# Reading the interface between a minibinder and an Ignavibacteriota protein

The target was a dinitrogenase iron-molybdenum cofactor biosynthesis domain-containing protein from Ignavibacteriota, or possibly one domain of it: MKIAICSLSECKYSIIANSISETKYILIYDFIENKVIEKITNNFLNSPSSEIFCAQLLISKGISAVVCQNFEDNAKKLFDAANIQVIEDIQNMMV

The starting design was an 89-residue minibinder: MSDLEKIREYIKKNMSREEIEKIAKLLEILVKKMEKGNPSSDDHFDVFSNMPPALINLILSYMSKKPMTYDIELKILKEILEILKDVLN

Co-folded model of the target and the binder:
Amino acid sequence: MKIAICSLSECKYSIIANSISETKYILIYDFIENKVIEKITNNFLNSPSSEIFCAQLLISKGISAVVCQNFEDNAKKLFDAANIQVIEDIQNMMV
Amino acid sequence: MSDLEKIREYIKKNMSREEIEKIAKLLEILVKKMEKGNPSSDDHFDVFSNMPPALINLILSYMSKKPMTYDIELKILKEILEILKDVLN
């Protein structure tokens, strides 16, 4: 099982991003390997489409769930259609 | 083979004329709104929610190779729109 974590830094002890469109990094965590297996830099951060492109990118990674403080409506629709669980988490949690 | 050539070949081999026409119409609306400086999340959603996943993956692979700005995104979307129009003709 793999999950995506929207993060402000590259390390697992980072602050969860406010929204998917504003995330600086996305960390792919594998529960079988019990570690981050991939670190993705958000190259869309300065794009008005950051929300949609980040959501579509994560869908392509074969994840089961995505964690962020908040999710924009269209990103939620994309994740729901792909059967990806959306987890809205409270600020300042460790990954 | 370049990323745009991969996108063109996918569209030619795997998409019906009806699918291409629908996406081209939606993408033209998005491009026009971006040229005016007022695109919305709904405009992007309309385009990409109607694309086959394999095409989305090709486009994202191309876009992920460079830092994305408004002008770079617009240029790439125009390139894809032209490919769709060329395949229809």

The site centred on a target helix carrying Ser49, Glu51, Ile52, Phe53, Gln56 and Leu57. It was flanked by a target loop containing Asn43, Phe44, Ser47 and Pro48, and by another helical stretch presenting Asn74, Lys77 and Leu78. The binder covered this surface with helices 3, 4 and 5 and the adjoining loops.

Every structure and effect on binding here was a computational call by a structure prediction model, and none was measured. Each step altered the best design so far, called the parent sequence.

## The binder loop beside target Asn43 and Phe44

Step 1, Met68Gln, was likely a large setback. Binder Met68 sat in the loop between helices 4 and 5, where its backbone hydrogen-bonded to the backbone of target Asn43 and its side chain rested against target Phe44. With glutamine, the model could not place the binder reliably. Glutamine is about as long as methionine, so the probable trouble was a polar amide next to an aromatic ring.

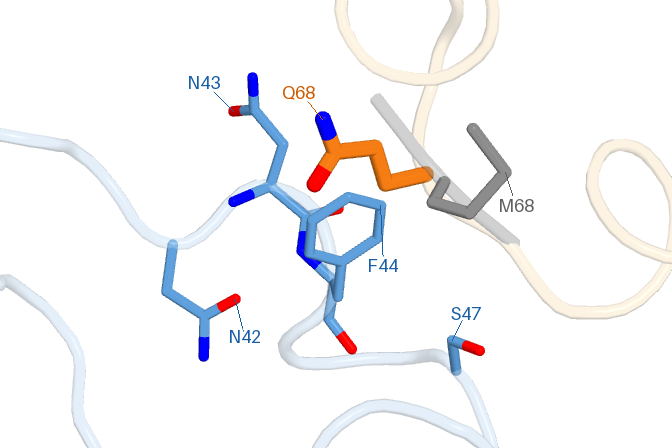
Met68Gln laid onto the parent's pose near target Asn42, Asn43, Phe44 and Ser47, with the old side chain gray, the new one orange and target residues blue. Throughout, dashed lines are the polar contacts of just the one model drawn; some don't hold up in repeat predictions, and the text doesn't count them.

In step 2, Met68Ser lost heavily to the parent sequence on predicted affinity. Again there was no dependable docking. Serine has the same backbone groups to offer target Asn43, but it is small and polar, which suggested that the nonpolar contact with target Phe44 mattered.

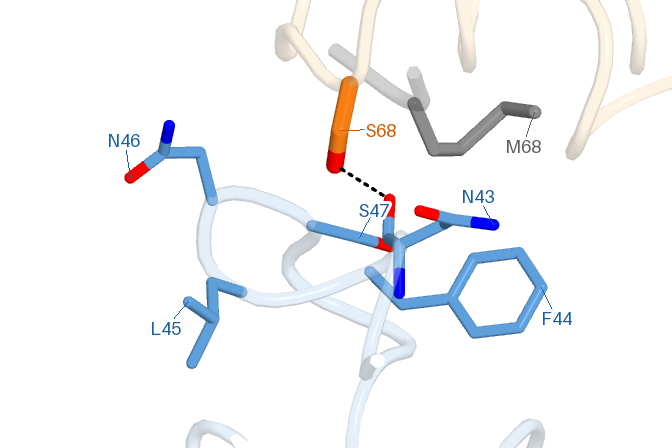
Met68Ser beside the target loop from Asn43 to Ser47.

## Helix 3 and the target surface around Ile52 and Asn74

Benchmarked against the parent sequence, Asp42Phe ranked far lower for predicted binding in step 3. Binder Asp42, on helix 3, had hydrogen-bonded to target Asn74, and the variant's position on the target was uncertain. A phenyl ring cannot stand in for a carboxylate as an acceptor, so the replacement presumably gave up that bond while adding bulk at a polar spot.

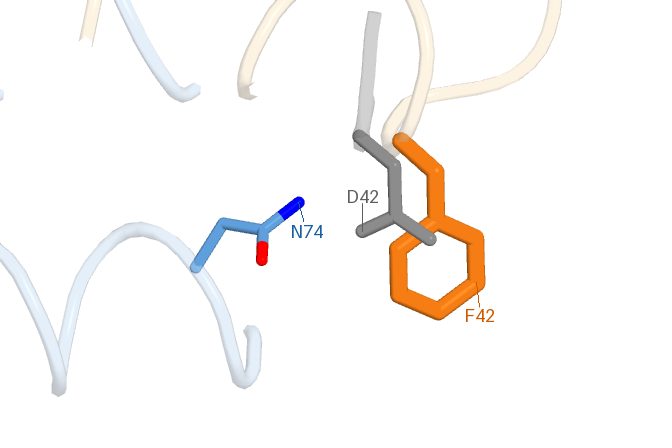
Asp42Phe with target Asn74.

Step 4, Phe45Arg, was a likely setback. Binder Phe45 lay against target Ile52, Asn74, Lys77 and Leu78, bridging the helical parts of the site. The arginine variant gave no trustworthy complex, but a positive charge would be expected to sit poorly between aliphatic side chains and next to a lysine.

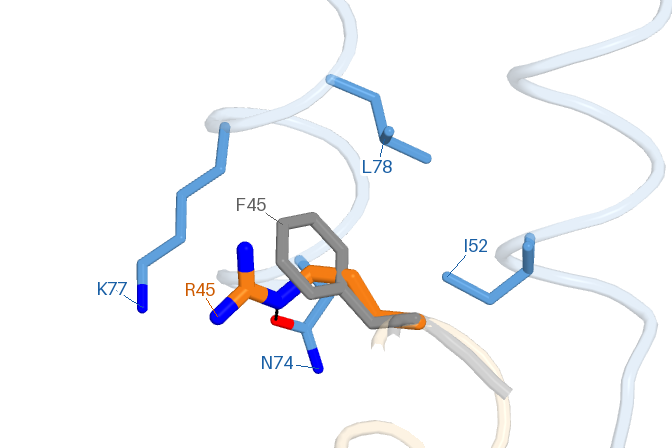
Phe45Arg among target Ile52, Asn74, Lys77 and Leu78.

In step 5, Asp42Ser + Phe45Tyr + Lys66Pro lost to the parent sequence on computed affinity. It shortened the partner of target Asn74, added a hydroxyl to the ring facing target Ile52 and Leu78, and put a rigid proline at a binder loop position that had only grazed target Asn43. The model settled on no clear arrangement, and the loss could not be assigned to any one replacement.

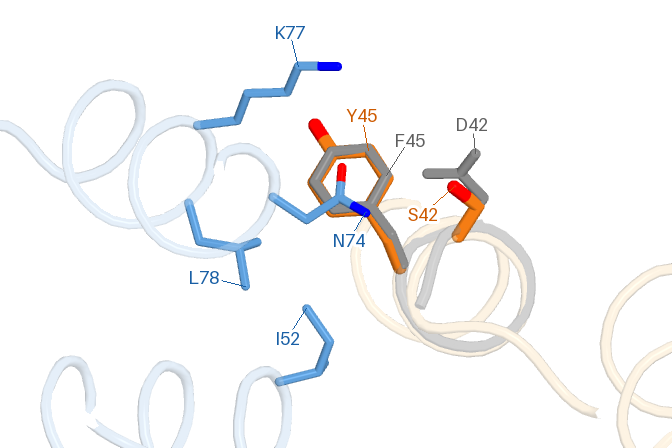
Phe45Tyr and Asp42Ser with target Ile52, Asn74, Lys77 and Leu78.

Step 6, Phe45Ile, ranked far below the parent sequence for predicted binding. The docking was too doubtful to read new contacts from. Isoleucine is hydrophobic, but shorter and branched near the backbone, so it may have failed to span the surface from target Ile52 to Leu78 as the flat ring had.

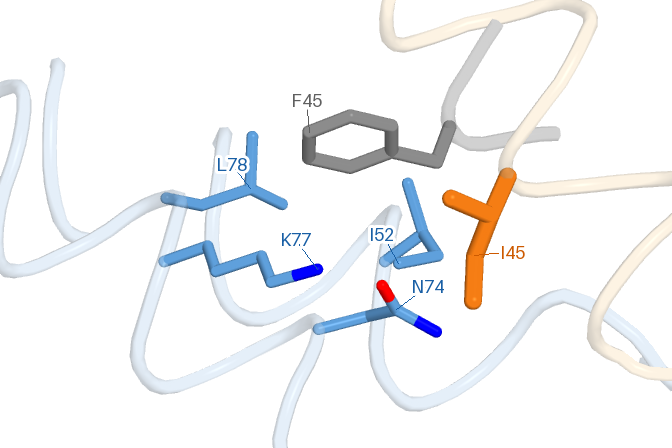
Phe45Ile facing target Ile52, Asn74, Lys77 and Leu78.

Step 7, Ser49Lys, was likely a wash. Binder Ser49, on helix 3, had only brushed target Gln56, and the lysine found no consistent partner. Elsewhere, target Pro48 traded its contact with binder Pro39 for one with binder Glu73. The position seemed peripheral, and the replacement was not kept.

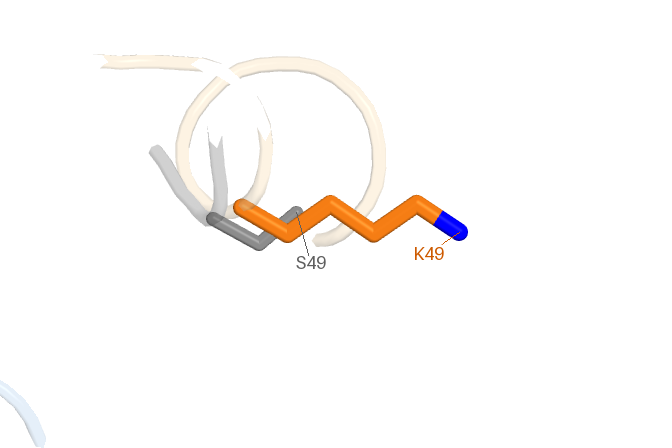
Ser49Lys on the binder, with no target residue close enough to draw.

## Around target Phe53 and the neighbouring loop

In step 8, Glu73Asp lost badly to the parent sequence on predicted affinity. From helix 5, binder Glu73 had hydrogen-bonded to target Ser47 and Ser49 while leaning on target Phe53. The aspartate variant could not be docked with confidence. Since it kept the charge and lost only a methylene, reach was the likely issue.

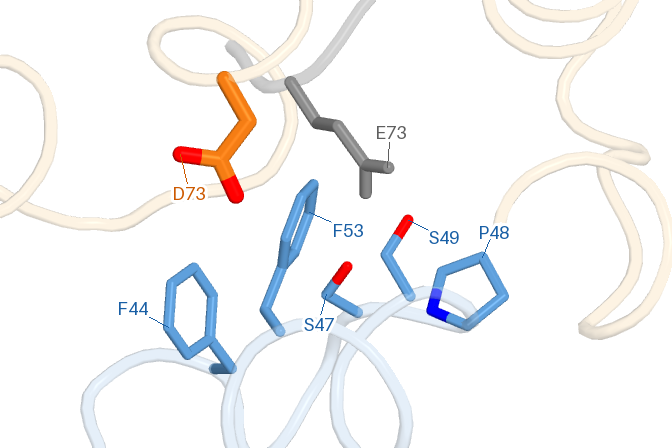
Glu73Asp with target Phe44, Ser47, Pro48, Ser49 and Phe53.

Compared with the parent sequence, Glu73Leu ranked lower for modelled binding in step 9. Its placement was also unresolved. Leucine might still offer a nonpolar surface to target Phe53, but its side chain has nothing to accept hydrogen bonds from the target serines.

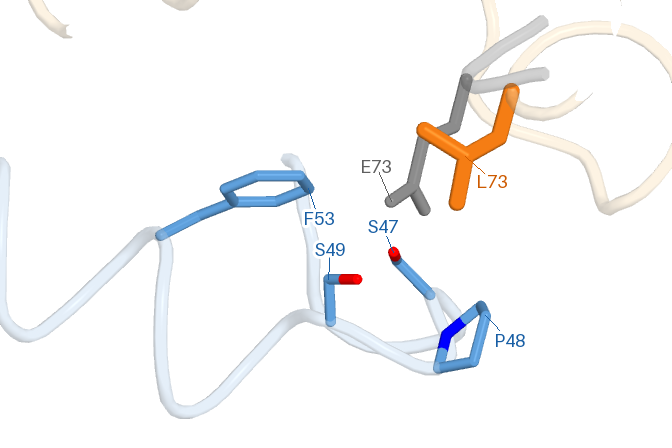
Glu73Leu near target Ser47, Pro48, Ser49 and Phe53.

Step 10, Met63Ile, probably made no real difference. Like the methionine, isoleucine at this helix 4 position nestled against target Phe44 and Phe53, so either hydrophobic shape appeared to serve. Binder Met68 picked up a contact with target Ser47, and binder Glu73 one with target Pro48, without evident benefit. Met63 stayed.

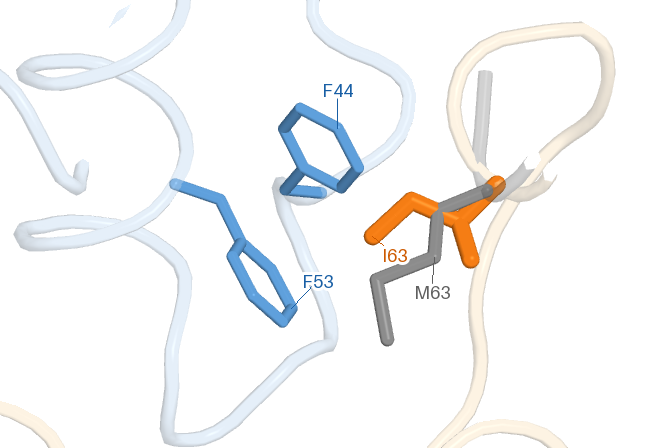
Met63Ile against target Phe44 and Phe53.

In step 11, Met68Ile tied with the parent sequence on predicted affinity and was not adopted. Isoleucine preserved both the backbone bond to target Asn43 and the contact with target Phe44, although binder Glu73 lost touch with target Phe53. Set beside glutamine and serine, this suggested that position 68 needed hydrophobic character more than methionine in particular.

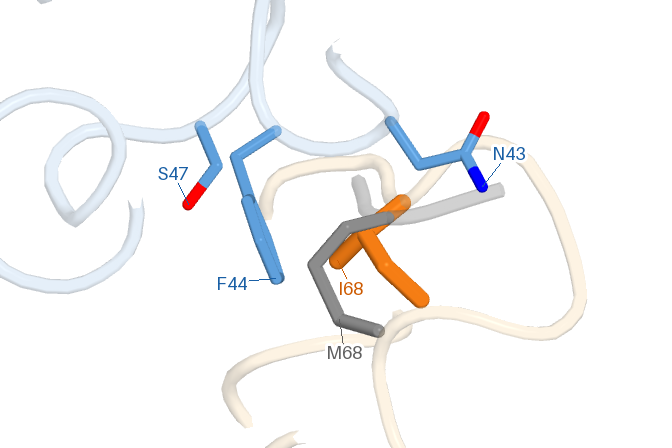
Met68Ile with target Asn43, Phe44 and Ser47.

Step 12, Glu73Ala, ranked far lower than the parent sequence for computed binding. No reliable complex emerged. A methyl group cannot hydrogen-bond to target Ser47 or Ser49 and probably fell short of target Phe53 too, which could explain why alanine cost more than leucine had.

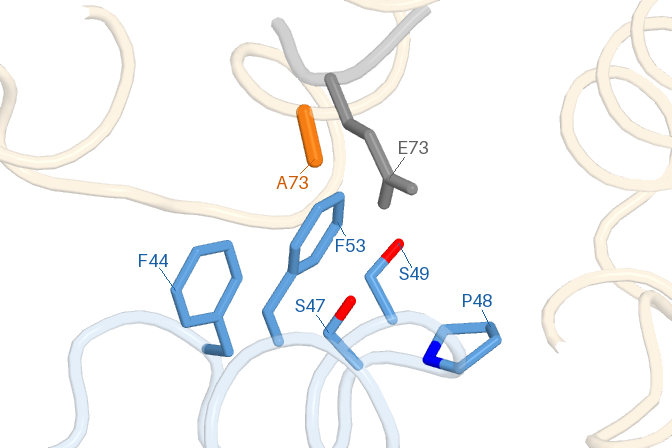
Glu73Ala beside target Phe44, Ser47, Pro48, Ser49 and Phe53.

Step 13, Phe48Val + Leu60Met + Glu73Ile, was likely a major setback. Binder Phe48 had covered target Ile52 and Phe53, and binder Leu60 had lain along target Phe53, Gln56 and Leu57. The variant had no well-defined binding mode. Losing Glu73 was a plausible cause given the earlier results, but the smaller residue at 48 or the more flexible one at 60 could also have contributed.

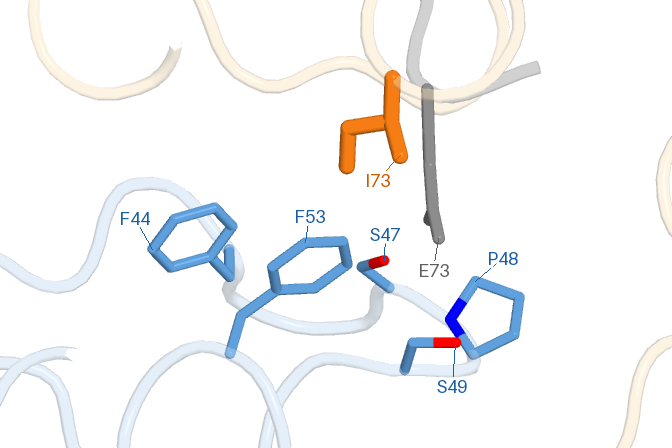
Glu73Ile with target Phe44, Ser47, Pro48, Ser49 and Phe53.

## Helices 3 and 4 along the target helices

In step 14, Phe45Trp lost to the parent sequence, still the starting design, on predicted affinity. The model was unsure where this variant sat. The larger indole may have fitted poorly among target Ile52, Asn74, Lys77 and Leu78. Together with arginine and isoleucine, it pointed to a preference for phenylalanine's particular size and shape.

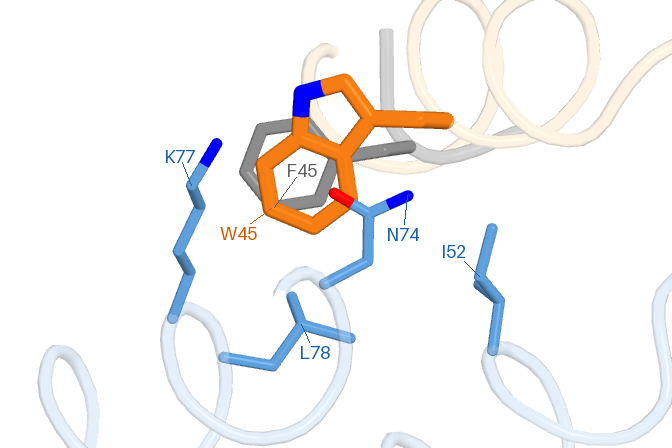
Phe45Trp among target Ile52, Asn74, Lys77 and Leu78.

Benchmarked against the parent sequence, His44Leu ranked higher for predicted binding in step 15 and was carried forward. This helix 3 position touched target Ser49 and Ile52 both before and after. With the partners unchanged, the gain plausibly came from chemistry: leucine matches an isoleucine surface well, whereas histidine has ring nitrogens that are costly to shield from water.

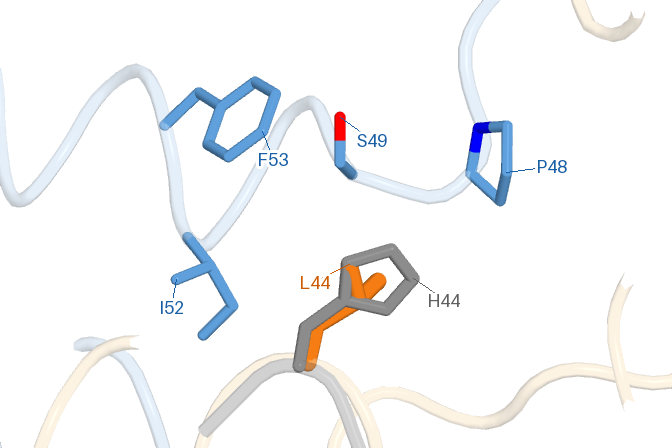
His44Leu with target Pro48, Ser49, Ile52 and Phe53.

Step 16, Leu44Phe + Pro53Gln + Leu60Ile, was likely an improvement and became the parent sequence. The new binder Phe44 retained target Ser49 and Ile52 and extended to target Pro48 and Phe53. On helix 4, binder Pro53 had lacked a steady partner, while Gln53 lightly skimmed target Gln56, Ile59 and Ser60. Binder Leu60 had by then been touching target Phe44, Phe53, Gln56 and Leu57, of which Ile60 kept Gln56 and Leu57. The broader aromatic coverage at 44 was an appealing explanation, but none of these replacements was tested alone.

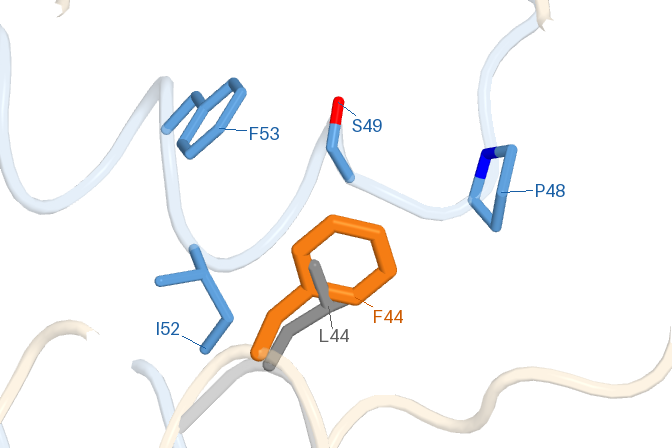
Leu44Phe against target Pro48, Ser49, Ile52 and Phe53.

In step 17, Asp42Glu lost to the new parent sequence on expected affinity and was dropped. Glutamate still hydrogen-bonded to target Asn74, but neighbouring binder Ser41 no longer did. A new bond from binder Gln53 to target Gln56 apparently did not compensate. The extra methylene may have disturbed the geometry that let Ser41 and Asp42 share a partner.

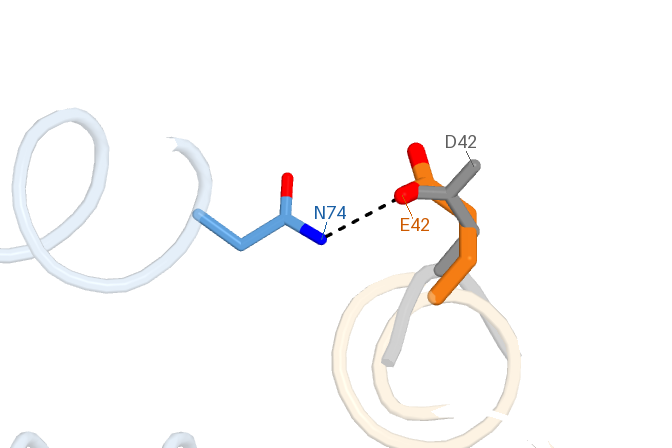
Asp42Glu with target Asn74.

Step 18, Ile56Thr, ranked above the parent sequence for predicted binding and was kept. Threonine, on helix 4, rested against target Gln56 as isoleucine had. Around it, that glutamine gained hydrogen bonds with binder Gln53 and, through the backbone, with binder Phe48. A smaller, more polar neighbour may have given the glutamine room to make them.

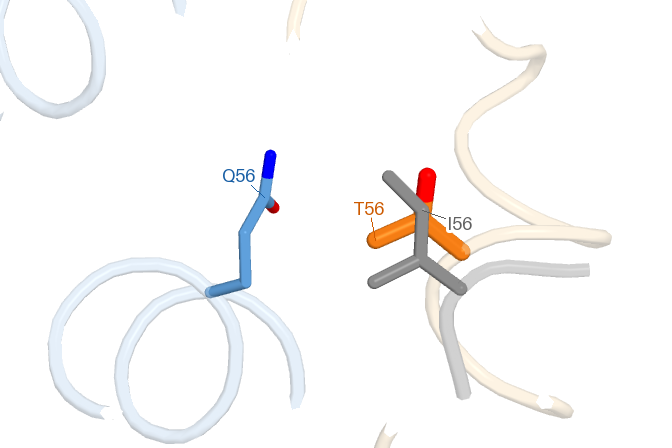
Ile56Thr with target Gln56.

## The interface as a whole

The best design carried His44Phe + Pro53Gln + Ile56Thr + Leu60Ile: MSDLEKIREYIKKNMSREEIEKIAKLLEILVKKMEKGNPSSDDFFDVFSNMPQALTNLIISYMSKKPMTYDIELKILKEILEILKDVLN

It ranked far above the starting design for predicted binding, and its interface was modelled with confidence. In that complex, binder Ile60 touched target Phe53 as well as Gln56 and Leu57, and binder Asn57 lay against target Ser60.

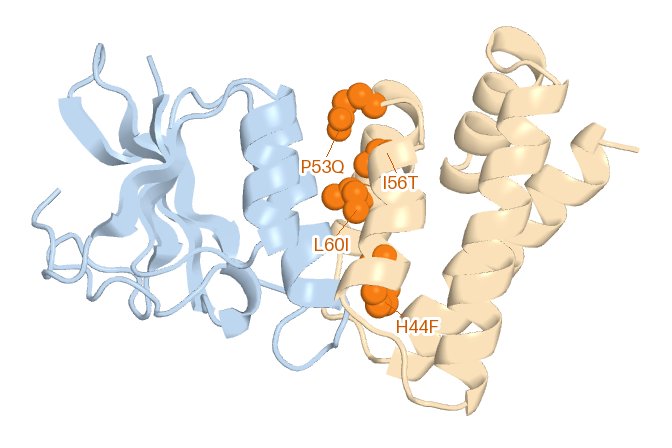
The whole final complex, with the target pale blue, the binder pale orange and the side chains that differ from the start as orange spheres.

For this target, the predictions favored a hydrophobic centre over target Ile52 and Phe53, supplied by binder Phe44, Phe45 and Phe48, with aliphatic side chains at 60 and 63. At binder position 44, leucine beat histidine, and phenylalanine advanced as part of a combination. Next to target Phe44, binder positions 63 and 68 each accepted methionine or isoleucine.

Around that centre, they favored polar groups of the appropriate length: binder Glu73 for target Ser47 and Ser49, binder Ser41 and Asp42 for target Asn74, and binder Thr56, accompanied by Gln53, for target Gln56. They disfavored polar side chains at binder position 68, a charged, branched or larger residue at 45, and a shorter or nonpolar one at 73. Even exchanging aspartate and glutamate, at either 42 or 73, weakened predicted binding.